# Reading the interface of a minibinder for NusA

The surface we are concerned with lies on NusA, an archaeal transcription termination protein. It runs from a loop near the start of the chain, across a helix with both greasy and acidic side chains, to a neighboring strand and the end of a later helix.

Target sequence: MKLGEITLDTRSLDLIQLFEKSVGLPVKDVMETEDVIFYVLEKGGTYKLFTSDDKKRALDRIKESMKKRINVLDYSPEPEQFFRNLFYRYKVVSLNITAGESGYVVNVKVDPNYKASAIGKEAKNLKTAMLLAKRHFTIARLYIE

Starting binder, 74 residues: MSEEEAEREAREAFRRYRRRGRIEDLKEALRFLQRMSPEDQYRLLREQAEEASGDRYIRRLLRLARRRYERARQ

Backbone model:
């Protein structure tokens, strides 16, 4: 059993089924970490979620059931938009993505007041963001300024 | 269990999943699939996605298998 590898596991299917049945929105991907569960929705999903009291309440029930933080974001096939969605809560000031030899090099500049949060203790939030993004894009480096 | 046997069992479970639409059948297919090489997992899931056109769970599994396979070859 190897930590950090992409696995085709039944737990992920359970998490998707729970969200889709309870919230009623399609899930494109799910990633569970020790502290947080990320739900990546189809485009437009977060708008539908956060403009519906019933769906927000369903999400709250899932949060209580899992006893973990749940972060929800929309998928985008455009890496720049995907990272804007991923870092939504940190007030992105600018985002620069260049294609390097071994993958995209992503530089995210956030409001200075949010930089520590975006990185997290021992770079935990940065590392987690990298893991989620690498499920969808070939990323060589991710920087938060 | 041999990889050939695991593939046969996975195919049977996928067939039941397509017929009955129950997540438990998909989970069973996945348990057998996990005993196969990443290359064979990707190949089999491609076949299953073609047979179950539009199934969101199979497409998600295919996407992950493809990512895993491609990363293992880097």
């Amino acid at each position: 059993m190897k930590l950090g590898e992409i696995t085709l596991d039944t737990r992920s299917l359970d998490l998707i089924q729970l969200f889709e049945k309870s919230v009623g929105l399609p899930v494109k991907d799910v990633m569970e970490t020790e502290d947080v569960i990320f739900y990546v929705l189809e485009k437009g999903g977060t708008y539908k979620l956060f403009t519906s009291d019933d769906k927000k309440r369903a999400l709250d029930r899932i949060k209580e059931s899992m006893k973990k933080r749940i972060n929800v974001l929309d998928y985008s096939p455009e890496p720049e938009q995907f990272f804007r969605n991923l870092f939504y809560r940190y007030k992105v000031v600018s985002l620069n993505i260049t294609a390097g030899e071994s993958g995209y090099v992503v530089n995210v500049k956030v409001d200075p007041n949010y930089k520590a949060s975006a990185i997290g203790k021992e770079a935990k939030n940065l590392k987690t963001a990298m893991l989620l993004a690498k499920r969808h894009f070939t990323i060589a480096r991710l920087y938060i300024e | 269990m041999s990889e050939e046997e695991a593939e046969r069992e996975a195919r049977e479970a996928f067939r039941r999943y397509r017929r009955r639409g129950r997540i438990e059948d998909l989970k069973e297919a996945l348990r057998f699939l996990q005993r196969m090489s990443p290359e064979d997992q990707y190949r089999l899931l491609r076949e299953q996605a073609e047979e179950a056109s539009g199934d969101r769970y199979i497409r998600r599994l295919l996407r992950l298998a493809r990512r895993r396979y491609e990363r293992a070859r880097q």

The binder covered this surface mainly with its helices 2 and 4. All structures and binding effects here were computed, and none was measured. Each variant was compared with its parent, the best design up to that point.

## R56F, Y57F and L64Y

Consider these substitutions together, all in helix 4. The binder's R56 had formed a salt bridge with target E20, Y57 had hydrogen-bonded to E20 and leaned on I16, and L64 had rested on I6 and L8. Predicted affinity fell sharply. No reliable pose emerged, and the blame could not be divided.

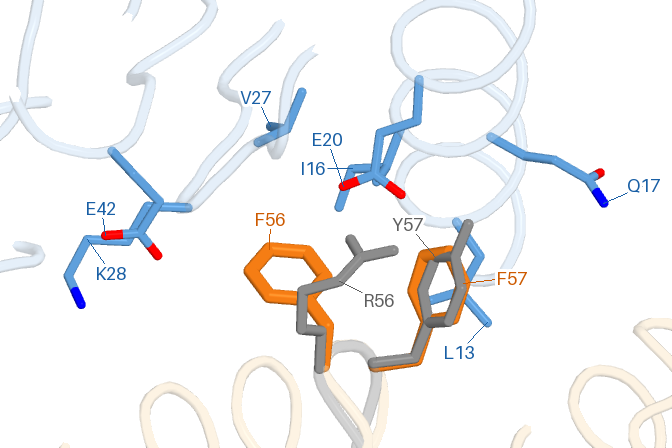
Y57F and R56F laid onto the parent's pose near target I16, Q17 and E20, with old side chains gray, new ones orange and target residues blue. Throughout, dashed lines are the polar contacts of just the one model drawn; the text counts only contacts that most of the models share.

## Y57F

Alone, Y57F removed only the hydroxyl that had reached target E20. In models of the complex, this variant bound far less favorably than the parent. Its placement was again uncertain, which suggested that this parent needed a polar tip there, beside the acid.

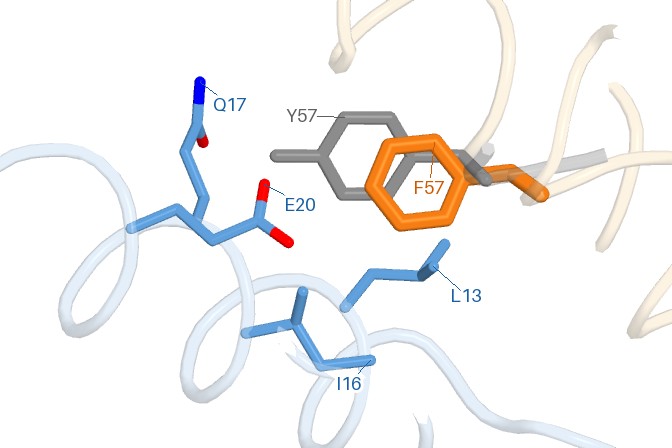
Y57F with target L13, I16, Q17 and E20.

## Q41W

In helix 3, Q41 had only grazed target L8. With tryptophan there, the binder was predicted to bind much less readily. The ring found no lasting contact, and binder Q34 lost its hydrogen bond to the L8 backbone. The added bulk may have disturbed that edge of the interface.

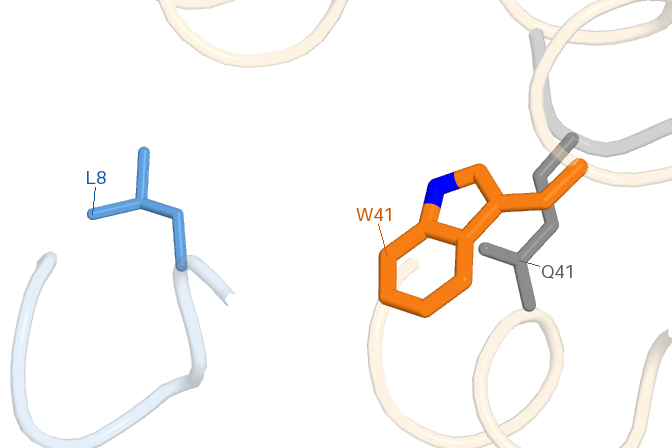
Q41W with target L8.

## R60K

The binder's R60 had lain against target I16. With lysine, expected affinity sank far below the parent's. K60 kept I16, bridged to E20 and bonded to the V27 backbone, while binder R63 lost its bond to the target's K28 backbone. These contacts did not readily explain so large a drop.

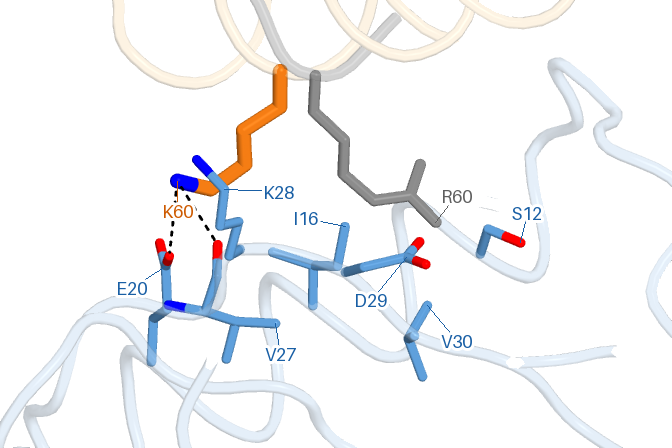
R60K with target I16, E20 and V27.

## R60F

Under R60F, which put a ring in place of that same arginine on I16, computed affinity moved strongly upward. F60 touched target S12, L13, I16 and D29, and binder R63 gained a salt bridge to D29. A flat, nonpolar ring probably covered this partly greasy patch better than a flexible, charged chain. This variant became the parent.

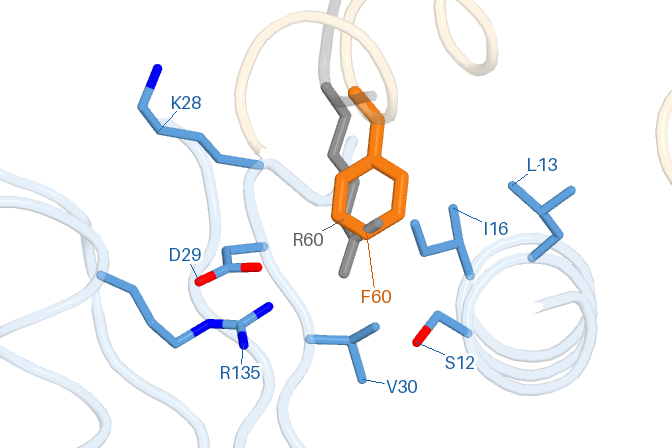
R60F with target S12, L13, I16 and D29.

## R67Q

Now consider R67, which had lain against target I6 and R135 and hydrogen-bonded to the backbone of K134 and F137. Glutamine lowered the predicted affinity. It kept the packing but bonded to the R135 backbone instead. Arginine's long reach and positive charge likely suited the exposed carbonyls at the end of that target helix.

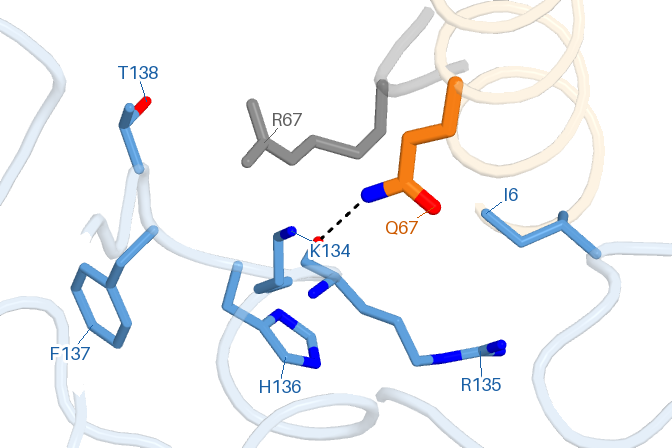
R67Q with target I6, K134, R135 and F137.

## R68A

In this parent, R68 had both touched target I6 and hydrogen-bonded to its backbone. The alanine variant was modelled to bind far less favorably. A68 still touched I6, but the hydrogen bond was gone, as was the bridge from binder R63 to D29. A methyl group was presumably too little to hold this loop.

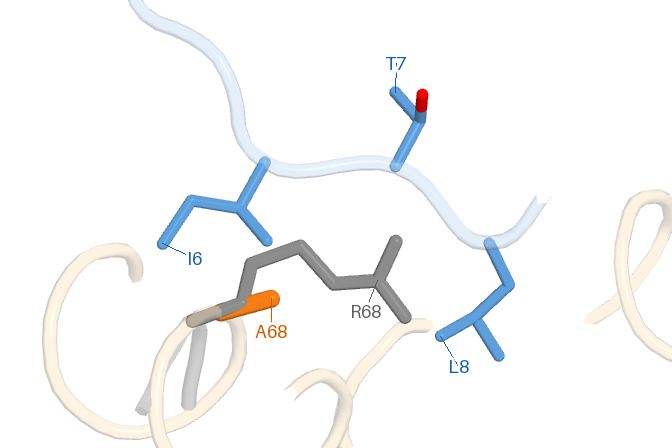
R68A with target I6, T7 and L8.

## E9R

The binder's E9, in helix 1, had made no lasting contact with the target. With its charge reversed, the binder was predicted to bind about as before. R9 made no lasting contact either, the likely reason it mattered so little. The parent stayed in place.

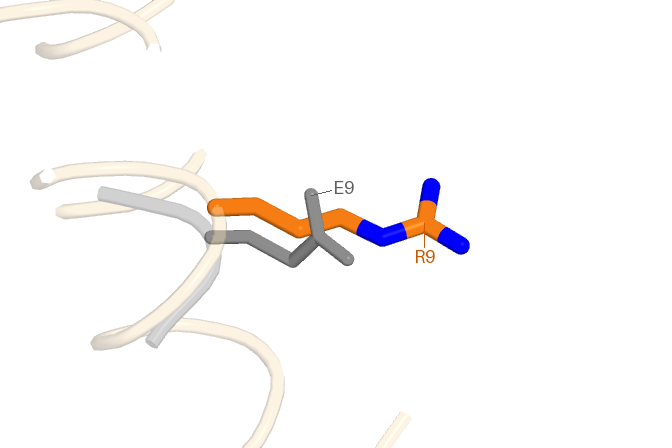
E9R, with no target residue near enough to draw.

## L30N, R63V and Q74Y

The binder's L30 had covered target L8, D9, T10 and L13. R63 had engaged K28, D29 and H136, and Q74 had hydrogen-bonded to T138. The variant's expected affinity sank far below the parent's, and no dependable pose was found. A polar amide on the greasy patch may have hurt, as may the loss of R63's bonds, but neither was tested alone.

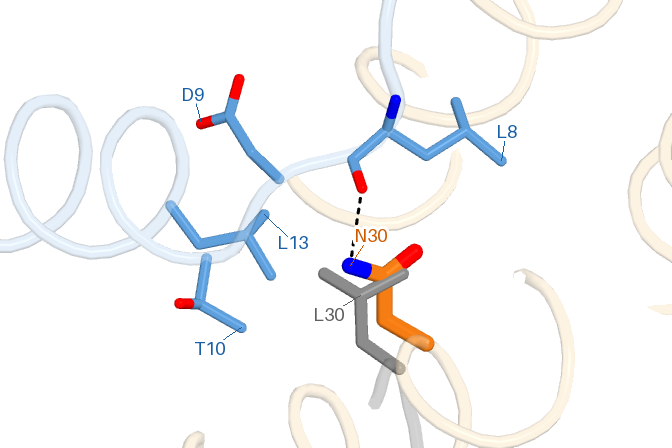
L30N with target L8, D9, T10 and L13.

## L64S

The binder's L64 had rested on target I6 and L8. Under L64S, computed affinity moved steeply downward. Serine hydrogen-bonded to R135 but left both nonpolar side chains, and binder R67 lost its bond to the F137 backbone. The new polar bond apparently could not repay the lost hydrophobic packing.

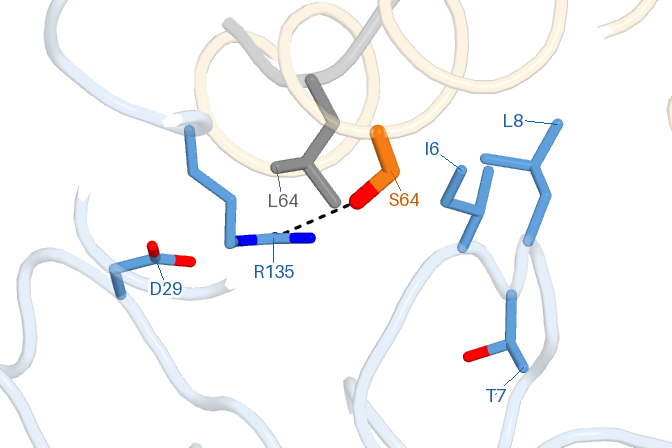
L64S with target I6, L8 and R135.

## L61I

Consider a subtler substitution, at L61, which in this parent had touched target L13. Isoleucine greatly lowered the predicted affinity. It still touched L13, but binder R63 lost D29 and Q74 lost T138. Branching next to the backbone may have shifted helix 4, although the local contacts offered no clear explanation.

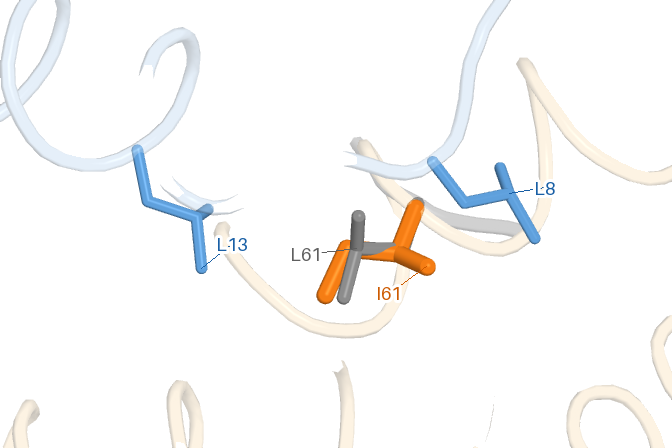
L61I with target L8 and L13.

## R68P

Proline next replaced R68, the arginine that held target I6 through both side chain and backbone. In the modelled complex, this variant bound much less favorably. P68 scarcely reached I6, and binder R67 lost its bond to the K134 backbone. Like alanine, proline could not supply arginine's hydrogen bond, and it may also have distorted the helix.

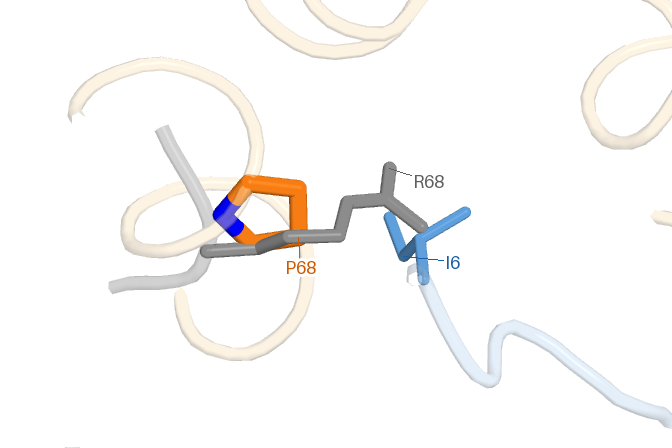
R68P with target I6, the old binder laid onto the new pose.

## R56K, F60E and A65T

The binder's R56 had bridged to target E20, F60 had covered the patch around I16, and A65 had just brushed L8. With all three replaced, the binder was predicted to bind far less readily, and its position became uncertain. An acid at 60, beside target D29, was a plausible culprit, though its effect was not isolated.

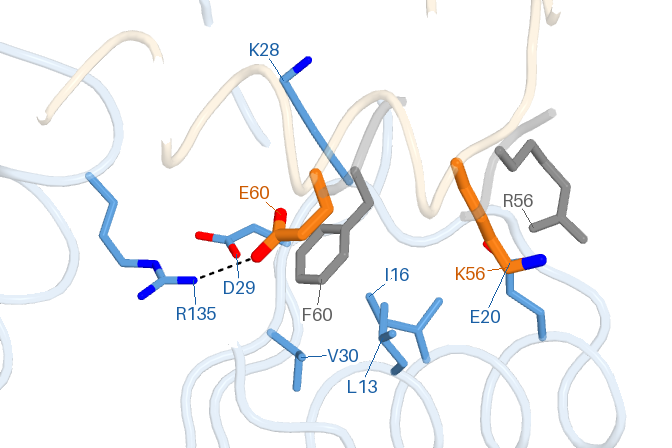
F60E and R56K with target I16, E20 and D29.

## I23L, L30V and Y57K

The binder's I23 had touched target Q17, L30 had spanned L8, D9, T10 and L13, and Y57 had lain on L13, I16 and Q17. This variant's expected affinity rose above the parent's. L23 reached L13 as well as Q17, while V30 and K57 gave up L13 and kept their other partners.

Packing around L13 had thus been redistributed, but no single substitution could take the credit. Unlike the earlier phenylalanine, lysine kept a polar tip at 57. All three were carried forward in the new parent.

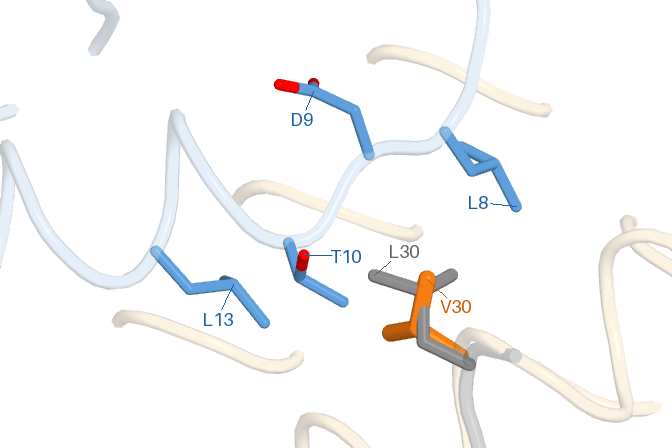
L30V with target L8, D9, T10 and L13.

## R67Q revisited

In the new parent, R67 still touched target I6 and R135 and bonded to the K134 and F137 backbone. Under R67Q, computed affinity again moved downward. Glutamine bonded to the backbone of K134 and R135, and new salt bridges elsewhere, from binder K57 to E20 and R63 to D29, did not compensate. Both glutamine variants had lost the F137 bond, hinting that it mattered.

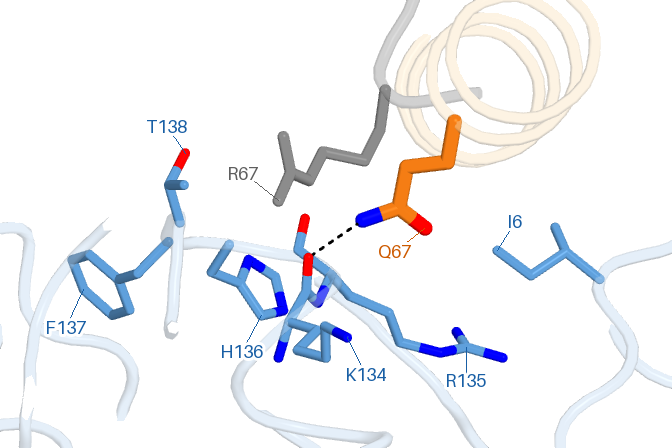
R67Q with target K134, R135 and F137.

## L23K

Consider L23, which had rested on target L13 and Q17. Lysine lowered the predicted affinity by a wide margin. It formed a salt bridge with D14 and a hydrogen bond with Q17, but abandoned L13, while binder K57 came away from I16 and Q17. Exposed polar bonds compete with water, and were probably a poor trade for that packing.

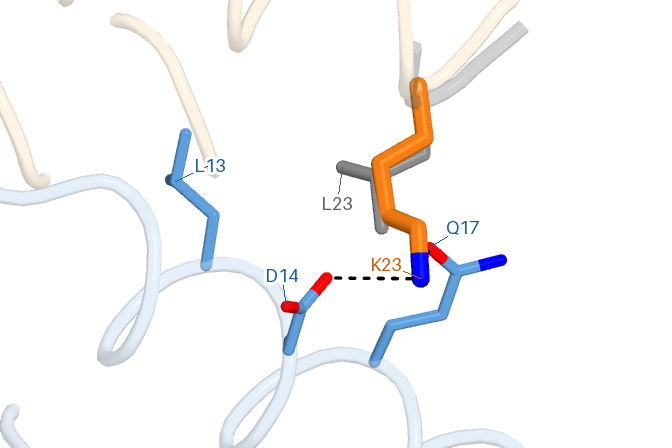
L23K with target L13, D14 and Q17.

## L23P, V30A and A65D

The binder's L23 had touched target L13 and Q17, V30 had covered L8, D9 and T10, and A65 had sat at the edge of L8. This variant was modelled to bind far less favorably, with no trustworthy pose. Proline in a helix, a smaller side chain at 30 and an acid near L8 could each have contributed.

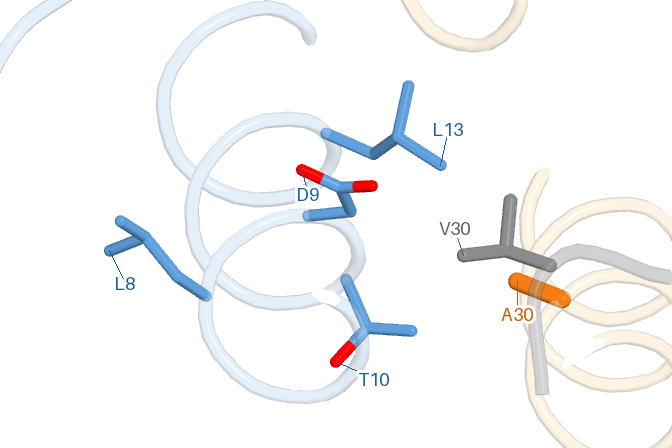
V30A with target L8, D9, T10 and L13.

## The resulting design

The best design carried R60F together with I23L, L30V and Y57K. It was predicted to bind far better than the starting binder, through a confidently modelled interface.

Final sequence: MSEEEAEREAREAFRRYRRRGRLEDLKEAVRFLQRMSPEDQYRLLREQAEEASGDRKIRFLLRLARRRYERARQ

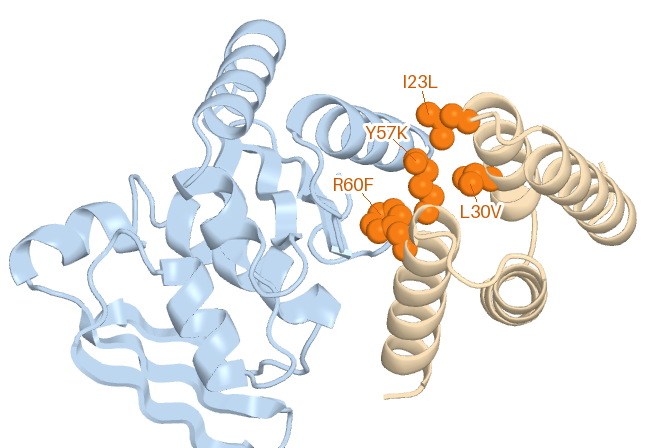
The final complex, with the target pale blue, the binder pale orange and the side chains that differ from the start as orange spheres.

## What this target asked of a binder

The predictions favored nonpolar cover over target I6, L8, L13 and I16. The clearest gain came from phenylalanine at binder position 60. Leucine was preferred at 61 and 64, and aliphatic side chains served at 23 and 30.

Around that center, the predictions favored long, polar side chains: arginine at 67 for the target backbone at K134 and F137, arginine at 68 against I6, and a polar tip at 57. Binder K27 and R56 paired with target D14 and E20, and Q34 bonded to the L8 backbone, though none of these was varied alone.

The models argued against shortening 67 or 68, placing tryptophan at 41, or assuming that isoleucine could stand in for leucine at 61. They also disfavored trading hydrophobic packing for polar bonds, since K23 and S64 both made new bonds and both were predicted to weaken binding greatly.